# Fitting a nanobody to a helical face of a TetR regulator

A protein surface that mixes acids, bases, amides and small nonpolar patches poses a chemical problem: a binder must cover it closely while replacing the hydrogen bonds that its polar groups make with water. Here that surface is a largely helical face of a TetR family transcriptional regulator from Stigmatella, and the binder is a nanobody. All structures and effects described are predictions from a model and may not reflect real binding.

Target sequence: MGTVERRERQKAEVRTTILRVARELVVREGFEGLTMRKLAEAIEYSPAAIYLHFKNRDDIARALCLQGFEELLARLEPAAREPVAVRRLRALAEAYVGFGLEHPETYRLLFMTDPEYTTDIFRSPGDSGGRAFQVLTGLVDALKHQGEVADTVGTVPLAEVLWGALHGLVSLKLTCPIFPTSSVDQLLETLTGLCTLGSAKRAS

Starting nanobody: QVQLVESGGGLVQAGGSLRLSCAASGFTVGDLNMYWYRQAPGKEREWVAAIYTYGDLTEYADSVKGRFTISRDNAKNTVYLQMNSLKPEDTAVYYCYVYDKDEYWGQGTQVTVSA

Predicted structure:
């Protein structure tokens, strides 16, 4: 191992440590609890040492959002492999809502805090946001191919509406103490039924 | 700049086989869902096959199921359509398609199946 390789490994290890501790602070105290001072105290680095890796708190937030979105995508991956489109729809919906309810502070940071934190997630085709959207557009196309949604329904608009609906369910659960009153299972059964209602292929 | 270039079309007798290739540039095959479509003379363009992101999940139109196989080779950044037991009804221009913010189509490759 060369001197350059050792320096790069050590630098990456410091950056990884900073992000791990920052995520722990966000999970425990919410994003409001993440300050450069608290982060420096938690990892026994000076604020100056942390600034070598991140320009500011927002830069850390963007990195945490990248990590959180990759975790979401990894959660969706098993469901995305289901070949029966109506089963895939339900499995993806369960995975999405489950992620948001199991990781509420991460979810808030990703979708309910500052849109500038997620600009890197949707920058290029290989980014996690683009890959997640491909999962949704692929699902809608499969629903159309398998006769559950009419061929005339726009693939992109339906994928966007589906994502918005799932976000709405999670965000309501996270922000409203007594609403929705229906179980997650009931909400998802209803949502998936609406996505296919009146759009089914007709016999000709 | 996304580009798709199909190749491998030609004239073949009924019962024969062809393998179409779609060489992609401007994105990594595997990051986008990829599709084959075809258009016969005087008909609308119709979906033939899909290969979805994540693993080997594939799907086929009923008219080609069991005869056609879509696959990808990430190292060559290429998607394939293996067409077996070809019928005259399979005669068409075959197109590779992706969506990434905009729709992208290849130029198409002609497949002609003689009786």

Residues are numbered sequentially along each chain, without an antibody numbering scheme. Each mutant makes one swap in the working design, the best nanobody so far, and is compared with it.

## The CDR2 loop and CDR3

The predicted change in binding for G55E is a large decrease. The binder's G55, in CDR2, only grazes target R81. A glutamate might seem a natural partner for that arginine, but the model finds no reliable placement for the mutant. The loop may need glycine's small size or its freedom of backbone angles. G55 stays.

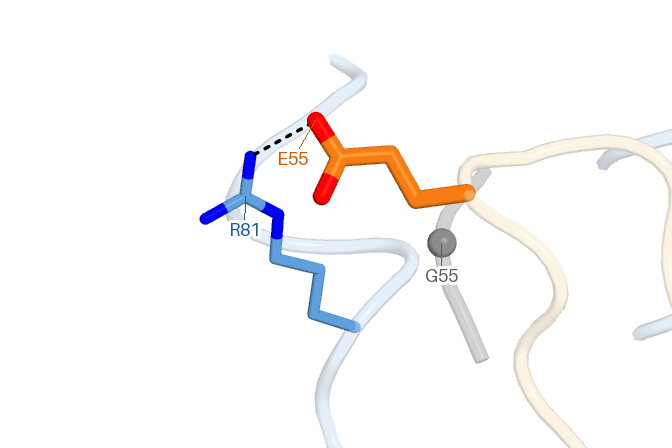
G55E beside target R81, with the old side chain in gray, the new one in orange and target residues in blue. Dashes in these pictures mark polar contacts in a single prediction; a bond that most other predictions lack is treated as absent in the text.

Carrying D100P, the nanobody is predicted to bind more strongly than the working design. Both the old aspartate and the new proline in CDR3 rest against target P125, while binder Y35 loses its contact with target H145. The contacts do not explain the gain, though an uncharged residue may suit the nonpolar ring of P125 better than an acid does. The swap enters the working design.

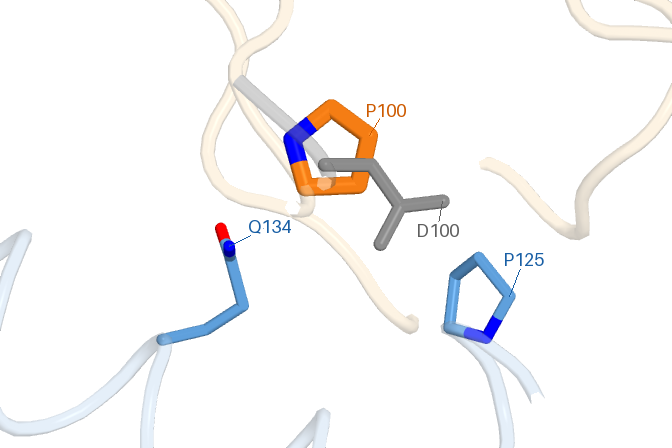
D100P with target P125 and Q134.

With Y99R, predicted binding improves. The CDR3 tyrosine lies against target V156 and hydrogen-bonds through its backbone to target Q134. Arginine keeps that bond, lies against target T155 instead, and forms a salt bridge with target D141. Elsewhere, binder Y35 regains H145, and binder T53 and E59 pick up contacts with target Q134 and A142. The new charge pair is the likeliest source of the gain, and R99 is carried forward alongside P100.

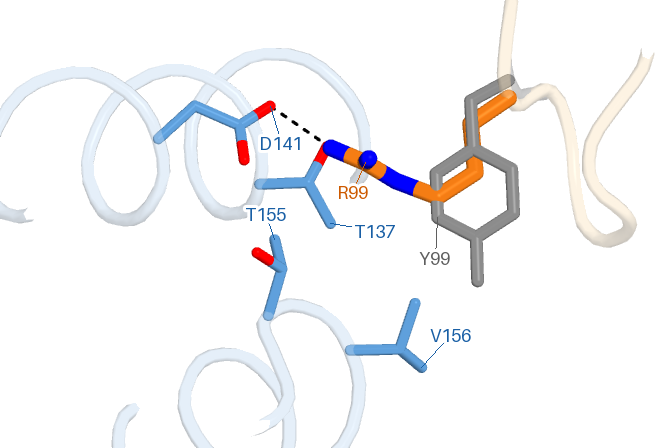
Y99R with target T137, D141, T155 and V156.

For R99P, the model predicts a large drop in binding. Proline only brushes target D141, and the salt bridge, the T155 contact and the backbone bond to Q134 all disappear. Binder E59 also lets go of target H145. Proline has neither a charge nor a backbone NH, and its ring may distort the loop as well. R99 stays.

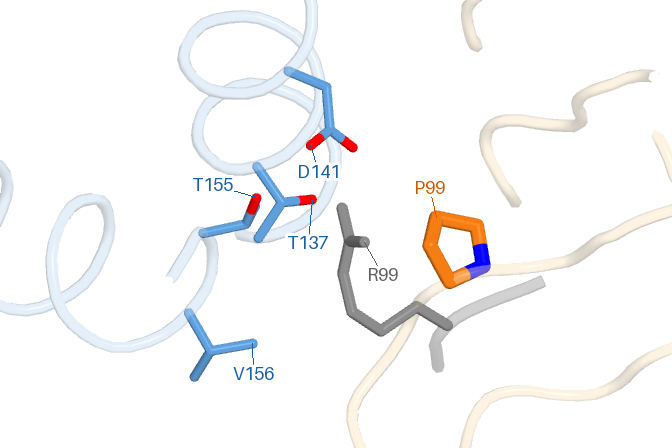
R99P with target T137, D141, T155 and V156.

## Around target V135 and Q134

The Y54F mutant forms a predicted interaction that roughly matches that of the working design. In CDR2, either ring lies against target L73, E77, A80 and V135. This patch is mostly nonpolar, so the ring probably does the work and the hydroxyl adds little. The working design keeps tyrosine.

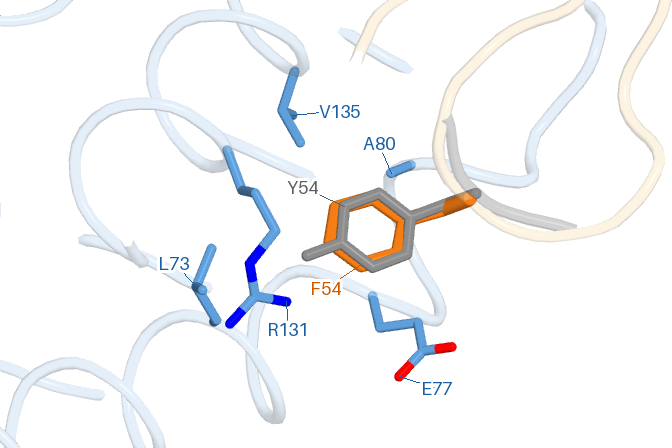
Y54F with target L73, E77, A80, R131 and V135.

With N33Q, modelled binding suffers badly. The binder's N33, in CDR1, hydrogen-bonds to both the side chain and the backbone of target Q134, and its own backbone joins in. Glutamine still touches Q134 but keeps only the bond to the target's backbone. Binder T53 and E59 lose contacts too, although binder D31 gains one with target R131. The amide is the same, so the extra methylene probably pushes it out of register. N33 stays.

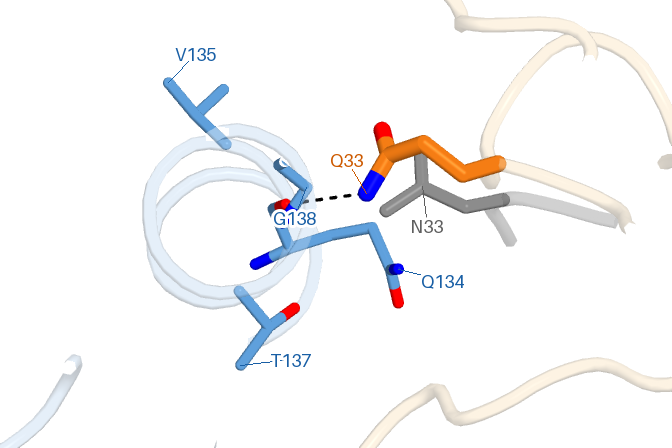
N33Q with target Q134, V135, T137 and G138.

The expected change in binding for T53N is essentially none. Asparagine preserves this CDR2 threonine's contact with target Q134 and adds a hydrogen bond to the backbone of target R131, which binder D31 now touches too. A new hydrogen bond may merely repay the cost of displacing water. T53 is retained.

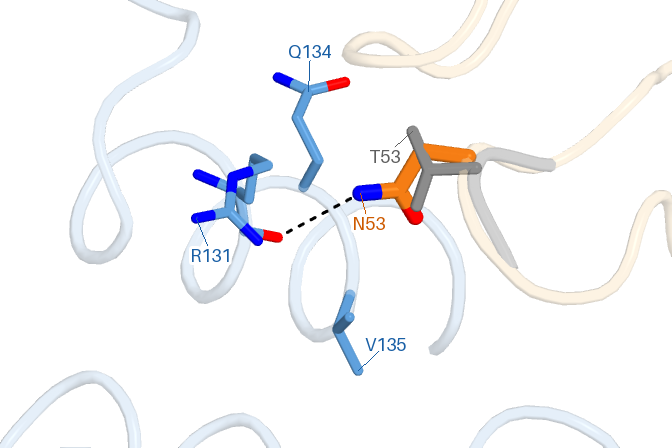
T53N with target R131, Q134 and V135.

## Near target H145 and P83

Carrying E59A, the nanobody is predicted to bind about as well as the working design. The CDR2 glutamate touches target A142 and H145 and hydrogen-bonds to H145 and Q146, whereas alanine makes no lasting contact. Binder Y37 gains a hydrogen bond to H145, which may compensate, or the original bonds may simply be worth little. E59 remains, though it appears dispensable.

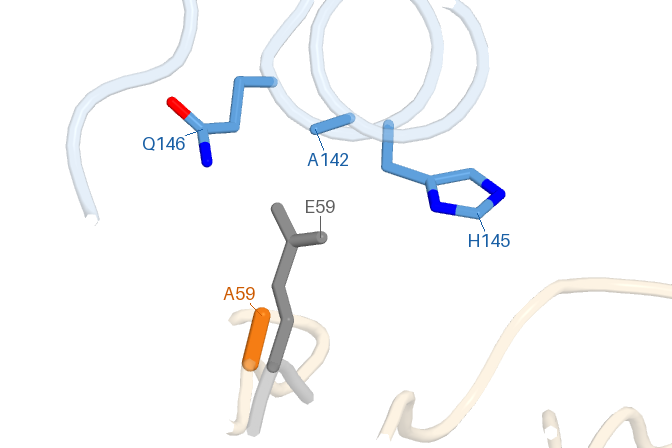
E59A with target A142, H145 and Q146.

With Y35A, predicted binding suffers. This CDR1 tyrosine hydrogen-bonds to target D141 and lies against both D141 and H145, and alanine holds on to neither. Binder E59 also loses target A142, while binder L32 gains target P125. Removing the ring and hydroxyl probably leaves a gap and deprives the acid of a partner. Y35 stays.

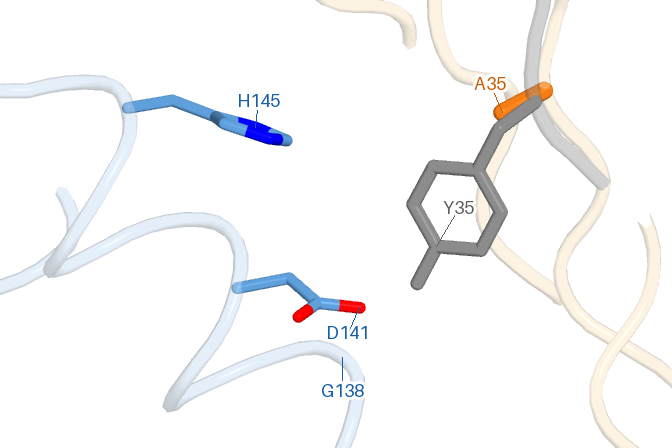
Y35A with target G138, D141 and H145.

For L57Y, the predicted change is a large decrease in binding. The CDR2 leucine sits against target R81 and P83, but tyrosine touches only P83. Binder E59 gains a salt bridge with target R88 while losing its A142 contact and its bond to H145, and binder N33 loses a hydrogen bond to Q134. The larger ring seems to shift the nanobody, disturbing even distant contacts. L57 stays.

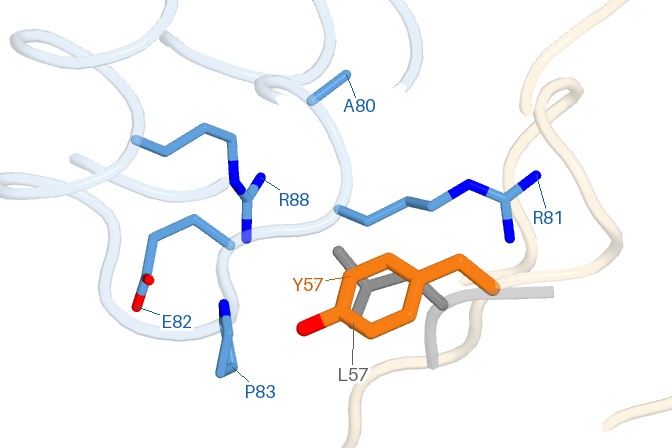
L57Y with target A80, R81, E82, P83 and R88.

## Beside target P125, D141 and R81

The P100Y mutant is expected to bind about as strongly as the working design. Tyrosine keeps the contact with target P125 and extends to S124, and binder L32 also reaches P125. Since two such different residues fare alike, the earlier gain may owe more to removing aspartate than to proline's rigidity. P100 is retained.

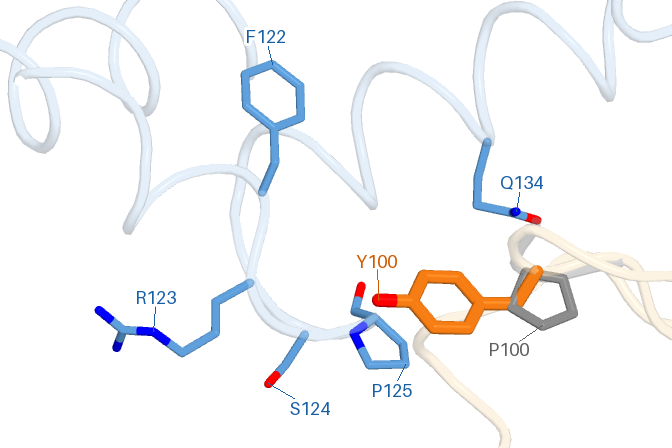
P100Y with target F122, R123, S124, P125 and Q134.

With Y35W, computed binding suffers severely. Tryptophan still touches target D141 but loses tyrosine's hydrogen bond to it and the contact with H145. Binder E59 loses its A142 contact and its bond to H145. Set beside the milder loss with alanine, this suggests that an oversized ring costs more here than an empty space. Y35 stays.

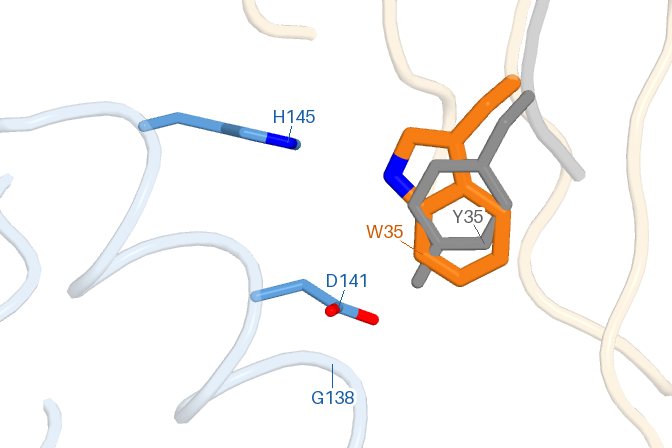
Y35W with target G138, D141 and H145.

The predicted change in binding for G55R is a large decrease. Where glycine hardly meets target R81, arginine presses against it, bringing like charges together even as it forms a salt bridge with target E77. Repulsion may contribute, but glutamate also fares badly here, so the shared cause is more likely the loss of glycine. G55 stays.

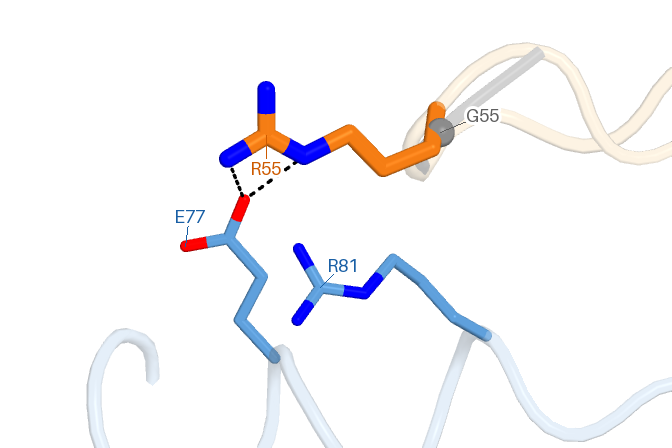
G55R with target E77 and R81.

Carrying R99S, the nanobody is predicted to bind more weakly than the working design. Serine keeps the backbone bond to target Q134 but gives up the D141 salt bridge and the T155 contact. Binder T53 and E59 lose their contacts with Q134 and A142. This supports the inference that arginine's reach and charge matter, and R99 stays.

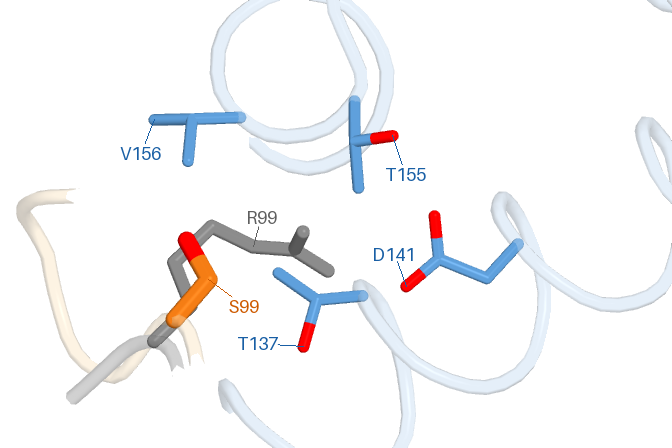
R99S with target T137, D141, T155 and V156.

With R99G, predicted binding falls sharply. Glycine likewise keeps only the backbone bond to target Q134. Binder Y35, T53 and L57 lose contacts, while binder D31, L32 and P100 gain others. The loss exceeds that with serine, perhaps because glycine also loosens CDR3. R99 stays.

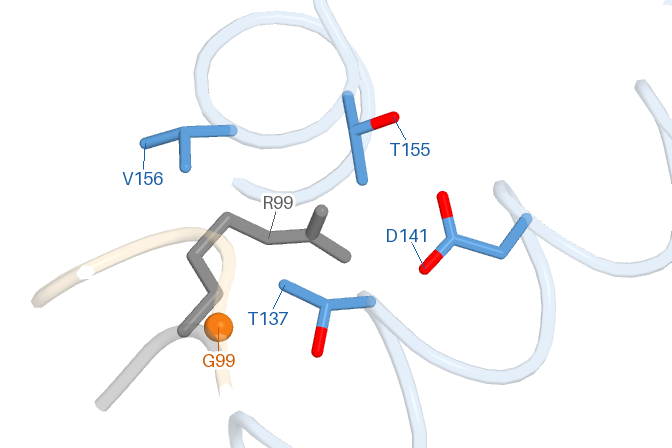
R99G with target T137, D141, T155 and V156.

## The interface as a whole

The best design is the starting nanobody with Y99R/D100P. Its predicted binding is far better than that of the start, and its interface is modelled with confidence.

Final sequence: QVQLVESGGGLVQAGGSLRLSCAASGFTVGDLNMYWYRQAPGKEREWVAAIYTYGDLTEYADSVKGRFTISRDNAKNTVYLQMNSLKPEDTAVYYCYVRPKDEYWGQGTQVTVSA

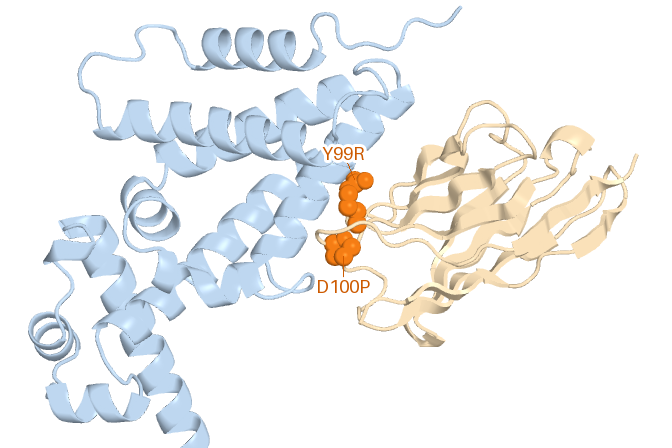
The whole final complex, with the target in pale blue, the binder in pale orange and the side chains that differ from the start as orange spheres.

The predictions favor a binder anchored on target Q134 and D141. Q134 is best served by a short amide at binder position 33, with backbone hydrogen bonds from positions 33 and 99. D141 favors a long, positive arginine at 99 and a tyrosine at 35 that also lies against target H145. Along CDR2, the predictions favor leucine at 57 against target R81 and P83, and glycine at 55.

There is more latitude at binder position 54, where either tyrosine or phenylalanine covers the patch around target V135, and at 100, where uncharged proline or tyrosine suits target P125. Positions 53 and 59 also tolerate the swaps tried. The changes to avoid, by these predictions, are a longer amide at 33, alanine or tryptophan at 35, a charged side chain at 55, a bulky ring at 57, a small residue or proline at 99, and aspartate at 100.